# Recognizing a Charged and Aromatic Surface on Lipoate–Protein Ligase

A surface that mixes aromatic rings, charged side chains and exposed backbone makes competing demands on a binder. The rings are best shielded from water, but any polar group covered along with them needs a new partner. Such a site occurs on the lipoate–protein ligase of an unclassified Candidatus Micrarchaeota organism, and the binder here is a 117-residue nanobody. All structures and effects on binding are a prediction model's plausible estimates, and none has been measured.

Target sequence: MRDGRNIYKAQKLIKVKVKYDDRIREIEINGDFFLHPEESIADLERMLVGVETNKEKIRQKVKEFLSSGVEAFGFDAETMSEAIIGAIKVD

Starting nanobody: QLQLVESGGGLVQAGGSLRLSCTASGSVEDGGWFRQGPGKEREFVASINWYDGSTEYVDSVKGRFTISRDNAKNTLYLQMNSLKSEDTAVYYCAATSYSGGRYHYHWGKGTRVTVSS

Computed backbone of the complex, before any changes:
């Protein structure tokens, strides 16, 4: 089990803390982006638990989240997945 | 808990001006204005950092709209000049706050702006 963190500049800042092995085990996502409904960031965090530590798998999960009727401003599936994979070291 | 209350919307002739206001009930980090036109998705219009005053604008409003703040009144403004029919939308105030180690996201109910030709 490894810990990782990243600060990534999309249109807004994305801050990631992650605990992982071959899969995401815990993740916290913060940032000065705008999000509606306001509490939906917790849904993204939950959806990411168990996802492989692979950029395309993560990107697809973020895309599913953004397709659920959530409105996000300051990031998209590409930039959020870059922020998350940047916190993960692949051997 | 944190409440955002917008005012200042209405009917205006093309080329006219309106000033929108949004009062927050507590401390905020960033403030912003978004809009949703008929049949469209909500889009970013402008934002301001509450402390350093740095601003961002969508290209279509640059030179016409100005976001500002009054820290003493906890109020965000959007001055809209040279209005066009495509500016017709419901305008939403948004803000972020920080507590408990996380950002929280807040939205107003919206105020309608109609620009007539």
């Amino acid at each position: 089990m490894r810990d990782g963190r990243n600060i990534y500049k999309a249109q807004k800042l994305i801050k990631v803390k992650v605990k992982y092995d071959d899969r995401i085990r815990e993740i916290e996502i913060n940032g000065d982006f705008f999000l509606h409904p306001e509490e939906s960031i917790a849904d993204l965090e939950r959806m990411l638990v168990g996802v492989e530590t692979n950029k395309e798998k993560i990107r697809q999960k973020v895309k599913e989240f953004l397709s659920s009727g959530v409105e996000a401003f300051g990031f998209d599936a590409e930039t959020m997945s870059e922020a998350i994979i940047g916190a993960i070291k692949v051997d | 808990q944190l409440q955002l209350v917008e005012s200042g919307g209405g009917l205006v002739q093309a080329g006219g001006s309106l000033r929108l206001s949004c009062t927050a009930s507590g401390s905020v980090e960033d403030g912003g204005w978004f809009r949703q036109g008929p049949g469209k998705e909500r889009e970013f219009v402008a934002s301001i950092n509450w402390y350093d005053g740095s601003t961002e604008y969508v290209d279509s409003v640059k030179g016409r709209f100005t976001i500002s703040r009054d820290n003493a009144k906890n109020t965000l403004y959007l001055q809209m000049n040279s209005l066009k029919s495509e500016d017709t939308a419901v305008y939403y105030c948004a803000a972020t706050s920080y507590s408990g180690g996380r950002y929280h996201y807040h939205w107003g109910k919206g105020t309608r702006v109609t620009v007539s030709s």

Residues are numbered sequentially along each chain, without an antibody numbering scheme. At the start, the nanobody's third binding loop, CDR3, runs along target residues I29 to L35. Binder F34, A94, T96 and W107 gather around the target's own F34, while binder D30, S47 and E56 meet target K12. Each variant makes one replacement in the working design, the best design up to that point.

## The rim and the surroundings of target K12

H106->N changes a residue at the end of CDR3 that only grazes target E38. The predicted annotation is affinity-neutral. Asparagine is just as loosely associated with E38, which suggests that this peripheral position contributes little. A few contacts shift elsewhere without net benefit, and the working design keeps H106.

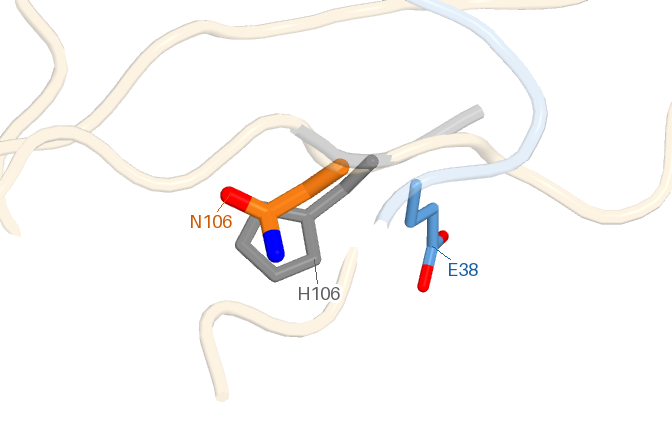
H106->N beside target E38, with the old side chain in gray, the new one in orange and the target in blue. Only one of the repeated predictions is pictured each time, with dashes for its possible hydrogen bonds; only those that persist from model to model count as bonds in the text.

D30->T alters CDR1, where the aspartate forms a salt bridge with target K12 and lies near the like charge of target D32. The replacement greatly improves predicted binding. Threonine rests against target F34, and binder R102 gains a salt bridge to target E28. Relief from repulsion, together with new nonpolar contact, probably outweighs the lost ion pair, especially as binder E56 still pairs with K12. T30 enters the working design.

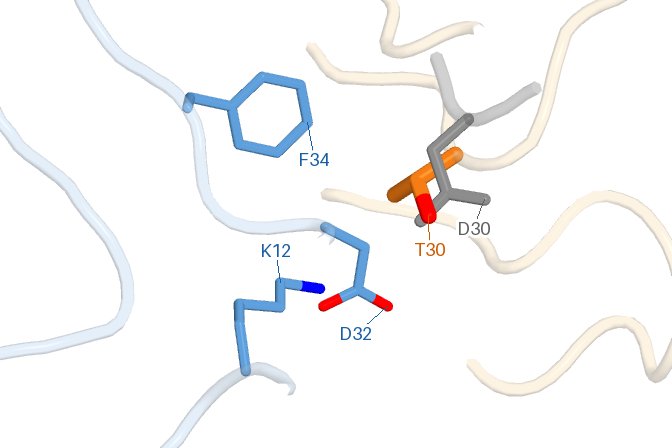
D30->T with target K12, D32 and F34.

S47->Y puts a large ring at the start of CDR2, where serine hydrogen-bonds to target K12. In the model, it appears to impair binding severely. Tyrosine lies against target K12 and F34, but the hydrogen bond is gone and binder T30 loses its contact with that phenylalanine. The ring seems to crowd a space better served by small residues, so S47 stays.

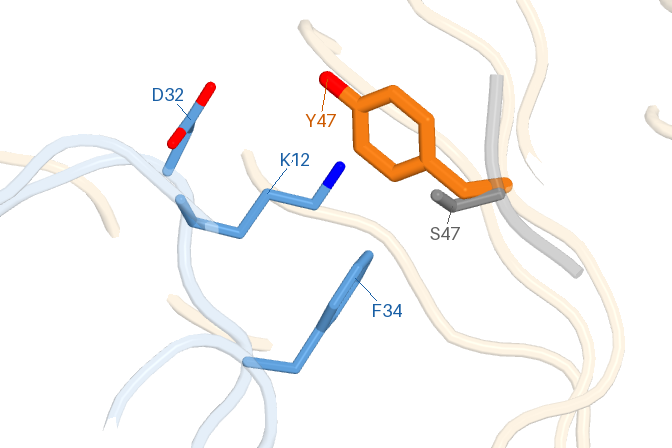
S47->Y with target K12, D32 and F34.

## The strand around target N30 and the flank at Q11

R102->N shortens and neutralizes a CDR3 side chain. The arginine forms salt bridges with target E28 and E45, hydrogen-bonds to the backbone of target I29 and leans on target N30. The computed annotation is affinity-reducing. Of these contacts, asparagine keeps only the one with N30, presumably because it has neither the reach nor the charge for the others. The working design retains R102.

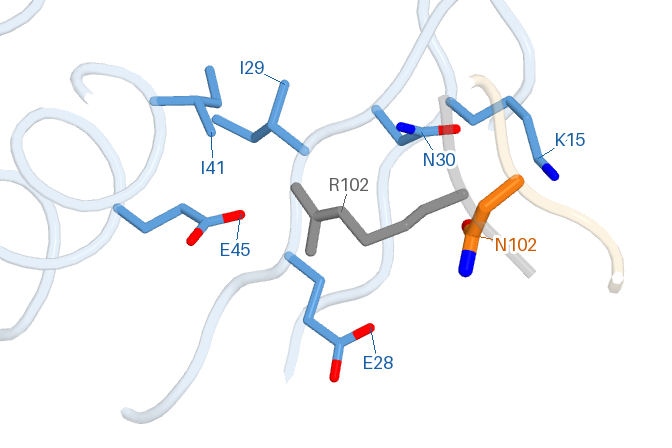
R102->N with target E28, I29, N30 and E45 among the surrounding residues.

Y103->N changes the next binder residue, whose ring covers target G31 and D32 while its backbone bonds to target N30. This replacement is predicted to improve binding. Asparagine preserves the backbone pairing, still touches G31 and adds a hydrogen bond to that residue's backbone. Nearby, binder T96 gains a hydrogen bond to the backbone of target F33, and binder R102 gains one to N30 while giving up its salt bridge to target E28. A compact polar group seems well matched to this exposed main chain, and N103 is carried forward.

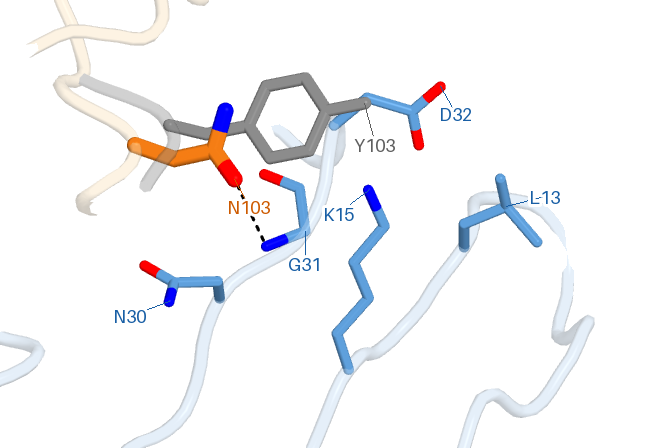
Y103->N with target L13, K15, N30, G31 and D32.

E56->Y, at the far end of CDR2, replaces a glutamate that forms a salt bridge with target K12. It appears to have no appreciable effect on modelled binding. Tyrosine settles against target Q11 and F73, and this packing may roughly repay the loss of the ion pair. E56 remains in place.

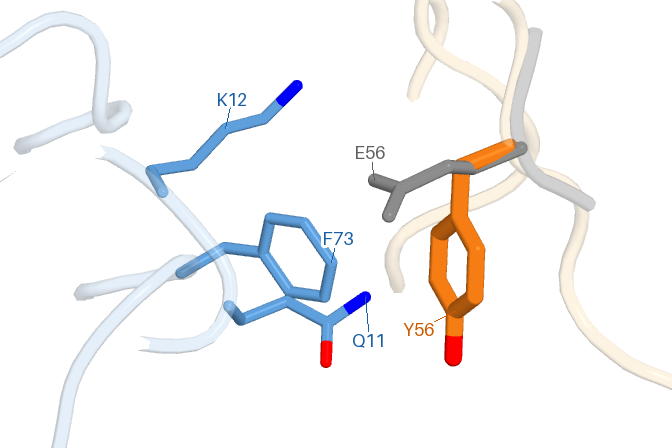
E56->Y with target Q11, K12 and F73.

## The central patch at target F34 and its acidic borders

Y105->E introduces a charge where a CDR3 tyrosine lies against target F33 and L35 and hydrogen-bonds to the backbone of target G31. The prediction marks it as strongly affinity-reducing. Glutamate touches target F34 and L35 and bonds to the backbone of target E39, but it also approaches the negative charge of E39. That repulsion probably compounds the loss of the ring and the G31 bond. Y105 is kept.

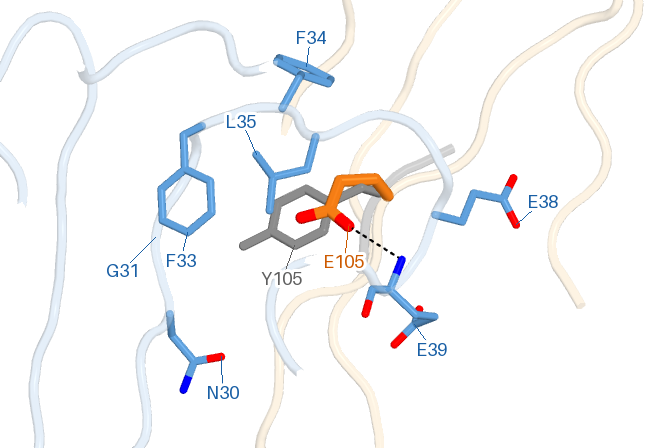
Y105->E with target G31, F33, F34, L35 and E39 among the residues shown.

G32->E adds a side chain at the end of CDR1, where glycine makes only glancing contact with target F34. It sharply weakens predicted binding, and the model finds no reliable placement for the nanobody. New contacts therefore cannot be assigned, though a carboxylate may be both too large and too polar for the space beside the ring. The binder keeps G32.

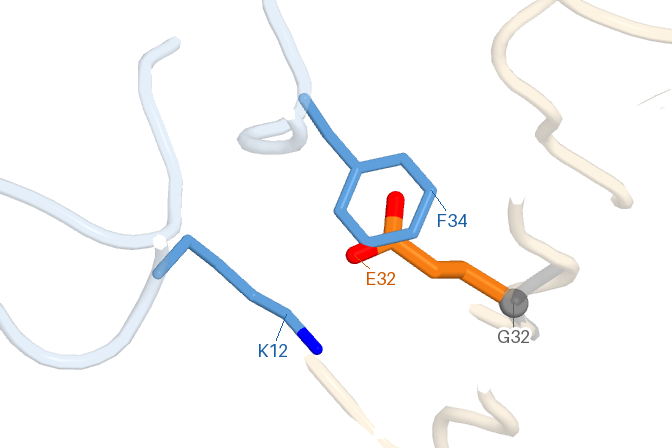
G32->E laid onto the earlier design's pose, with target K12 and F34.

R102->L substitutes a branched hydrocarbon for the arginine, which now pairs with target E45, touches target E28 and hydrogen-bonds to target N30 and the I29 backbone. The replacement appears to impair computed binding severely. No dependable complex emerges, a result consistent with leucine's inability to supply either charge or side-chain hydrogen bonds. R102 stays.

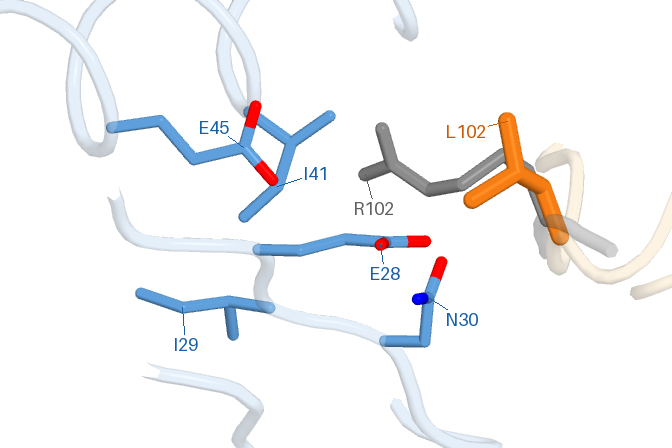
R102->L with target E28, I29, N30, I41 and E45.

T96->M lengthens a residue early in CDR3, where threonine touches target D32 and hydrogen-bonds to the backbone of target F33. Its predicted annotation is affinity-reducing. Methionine keeps the D32 contact but loses the hydrogen bond, and binder S47 and N103 lose packing against target F34 and G31, respectively. A long, flexible chain may disturb its neighbors here without offering anything in return. It is not adopted.

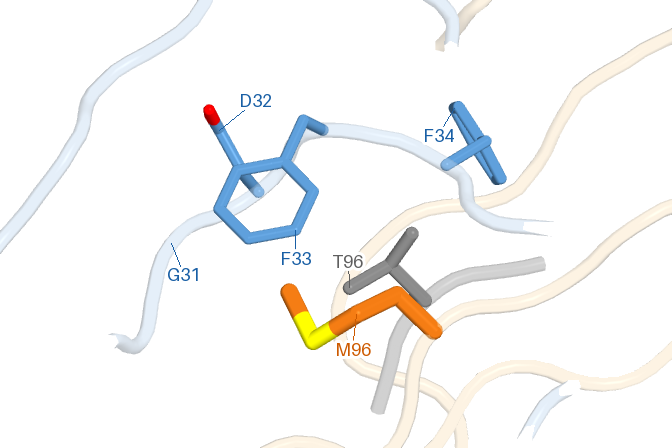
T96->M with target G31, D32, F33 and F34.

Y105->S retains a hydroxyl but removes the ring that lies on target F33 and L35 and carries the bond to the G31 backbone. It is expected to weaken binding. Serine touches L35 and hydrogen-bonds to its backbone, leaving G31 and F33 without their former partner. A short polar group apparently makes up for only part of what tyrosine provides, and the working design is unchanged.

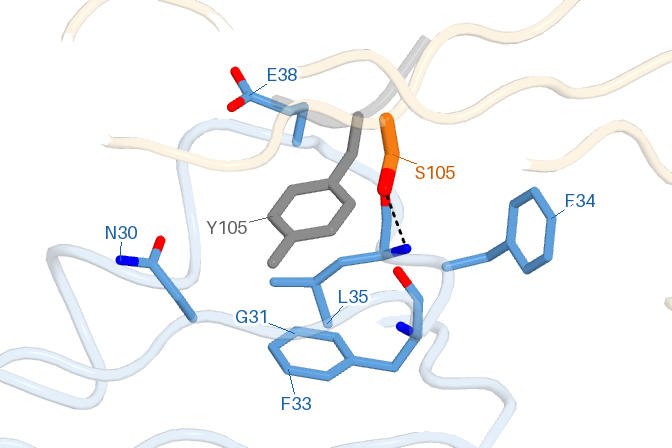
Y105->S with target N30, G31, F33, F34, L35 and E38.

R102->Y places an aromatic side chain where arginine engages target E28, I29, N30 and E45. In the prediction, it appears to impair binding greatly, and the binding geometry becomes too uncertain to describe. With asparagine and leucine also faring poorly, the likely requirement is a long, positively charged hydrogen-bond donor, which bulk or polarity alone cannot imitate. Arginine is retained.

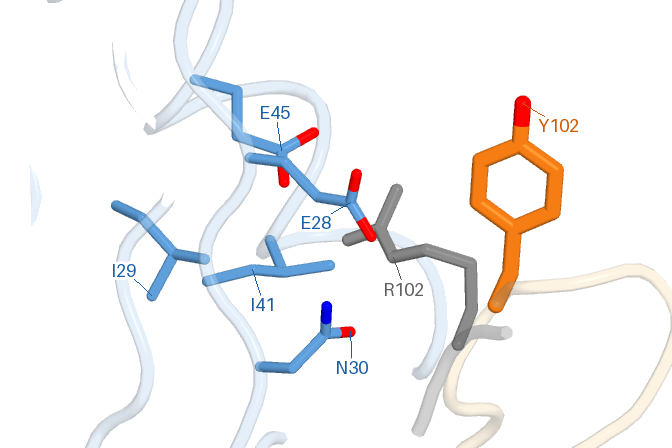
R102->Y with target E28, I29, N30, I41 and E45.

Y105->M offers a flexible nonpolar chain in place of the tyrosine that contacts target G31, F33 and L35. The computed annotation is strongly affinity-reducing. Methionine spreads across target F33, F34, L35 and E38 but makes no hydrogen bond, and binder T96 loses its own bond to the F33 backbone. Nonpolar contact alone seems insufficient, although the contacts do not fully explain why the penalty exceeds that for serine. Y105 stays.

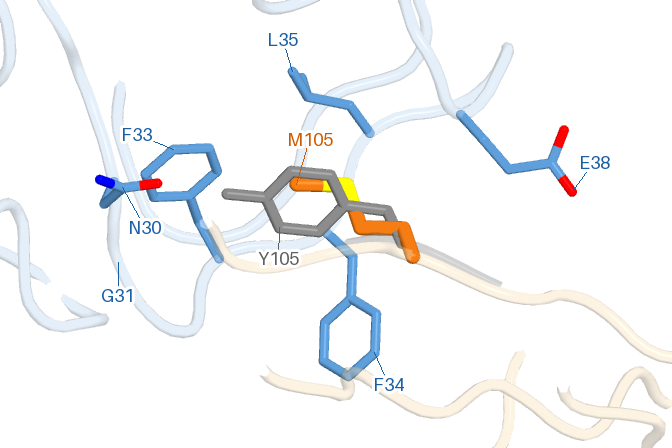
Y105->M with target N30, G31, F33, F34, L35 and E38.

Y105->W enlarges the ring at the same position, where tyrosine covers target F33 and L35 and bonds to target G31. It has essentially no effect on predicted binding. Tryptophan hydrogen-bonds to the F33 backbone and contacts target F33, F34, L35, E38 and I41, while binder R102 loses contacts with target E28 and N30. Tyrosine and tryptophan both combine a rigid ring with a hydrogen-bond donor, which may be what separates them from glutamate, serine and methionine. With no clear gain, the working design keeps tyrosine.

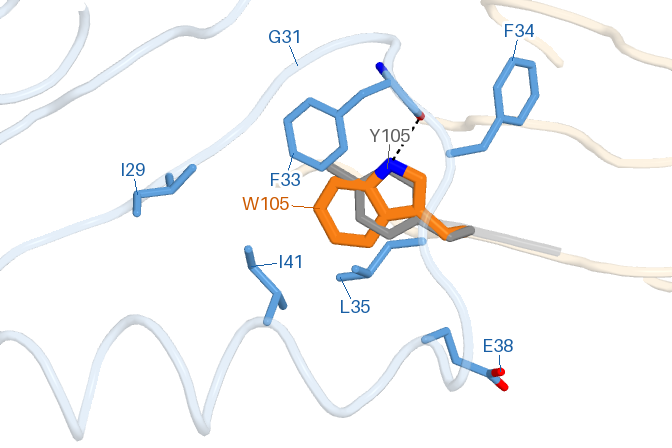
Y105->W with target G31, F33, F34, L35, E38 and I41 among the residues shown.

## CDR3 along target N30 to F34

N103->H exchanges an amide for an imidazole where asparagine pairs with target N30 through its backbone and both touches and hydrogen-bonds to target G31. It appears to leave modelled binding unchanged. Histidine preserves all of these interactions and adds some packing on N30, so the two side chains seem to do the same job. N103 remains.

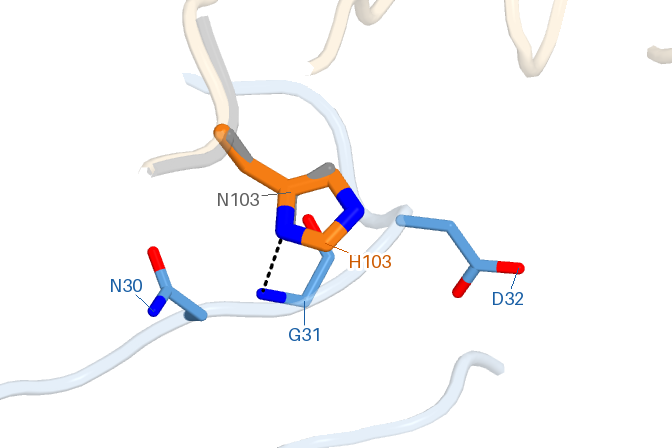
N103->H with target N30, G31 and D32.

A94->L adds bulk at the base of CDR3, where the alanine methyl meets target F34. The prediction classes it as strongly affinity-reducing, with no trustworthy arrangement of the complex. Alanine probably already fills the available space, so that leucine would intrude where the target's ring needs to sit. The working design keeps A94.

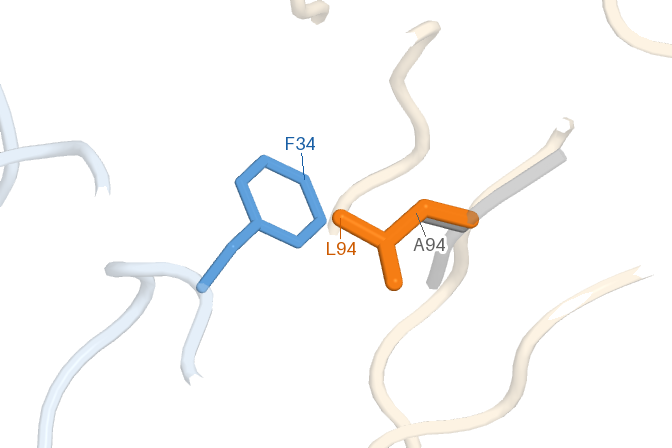
A94->L beside target F34.

N103->R brings a long cation to the position where asparagine bonds with target N30 and G31. It greatly weakens computed binding. Arginine maintains those hydrogen bonds, but its charge comes close to target K15, and binder T96 loses its hold on target D32 and F33. Repulsion is a likely cause, perhaps aided by size, since the compact asparagine and histidine are also preferred to tyrosine. N103 is retained.

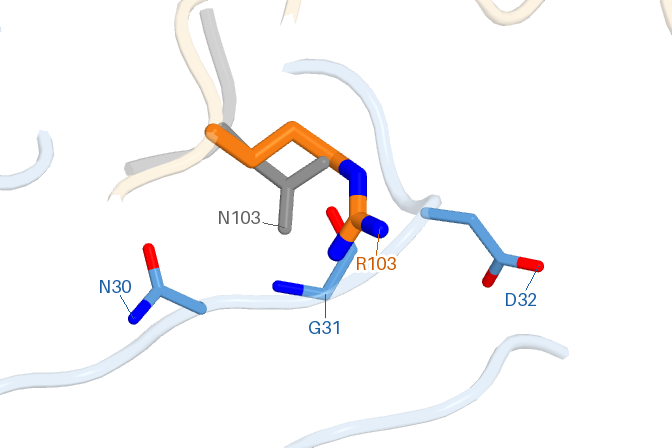
N103->R with target N30, G31 and D32.

T96->V swaps a hydroxyl for a methyl on the residue that touches target D32 and hydrogen-bonds to the backbone of target F33. In the model, it appears to improve binding. Valine gives up the hydrogen bond but contacts both D32 and target F34. Binder R102 regains its salt bridge with target E28, and binder W107 adds packing and a backbone hydrogen bond to target E38. Set beside methionine, this suggests that a short, branched shape matters more here than the hydroxyl does. V96 joins the working design.

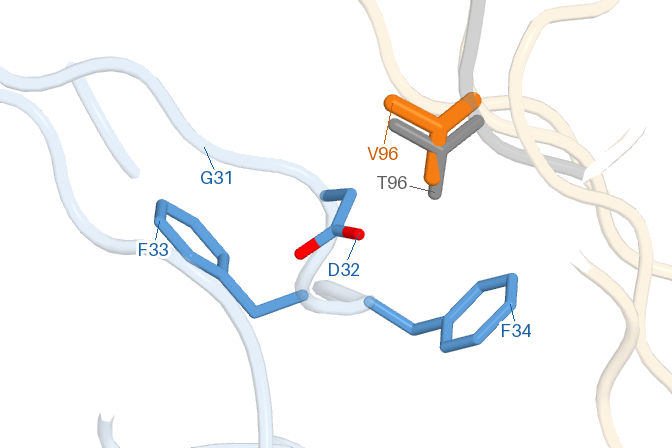
T96->V with target G31, D32, F33 and F34.

## The interface as a whole

The best design of the series combines D30->T, Y103->N and T96->V. It is predicted to bind far better than the starting nanobody, and its interface is modelled with confidence.

Final nanobody: QLQLVESGGGLVQAGGSLRLSCTASGSVETGGWFRQGPGKEREFVASINWYDGSTEYVDSVKGRFTISRDNAKNTLYLQMNSLKSEDTAVYYCAAVSYSGGRNHYHWGKGTRVTVSS

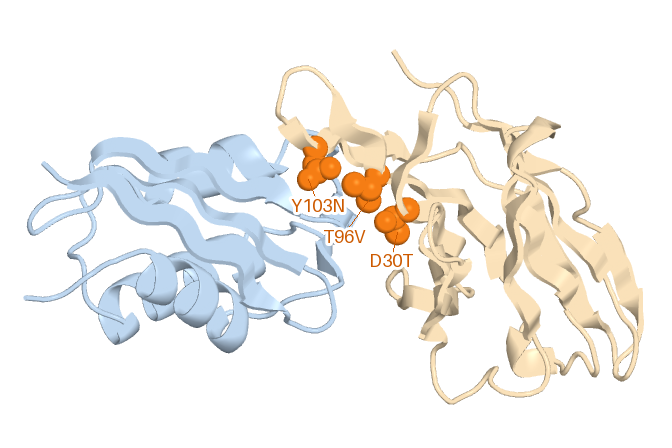
The final complex, with the target in pale blue, the binder in pale orange and the side chains that differ from the start as orange spheres.

The predictions favor a close-fitting, largely nonpolar enclosure for target F34. Small binder residues line it: T30, G32, S47, A94 and V96, with S47 also bonding to target K12. Binder F34 and W107 add aromatic walls and R42 pairs with target E71, although no variant tests these three.

Along the target's exposed backbone, the predictions favor side chains with specific polar roles. Binder position 102 calls for arginine to reach target E28 and E45, position 103 for a compact hydrogen-bonding residue such as asparagine or histidine, and position 105 for an aromatic donor, either tyrosine or tryptophan. Positions 56 and 106 each tolerate the one alternative tried. The changes to avoid, by the same predictions, are added bulk at binder positions 32, 47, 94 and 96, loss of the cation at 102 or the ring at 105, and any charge placed beside a like charge on target D32, E39 or K15.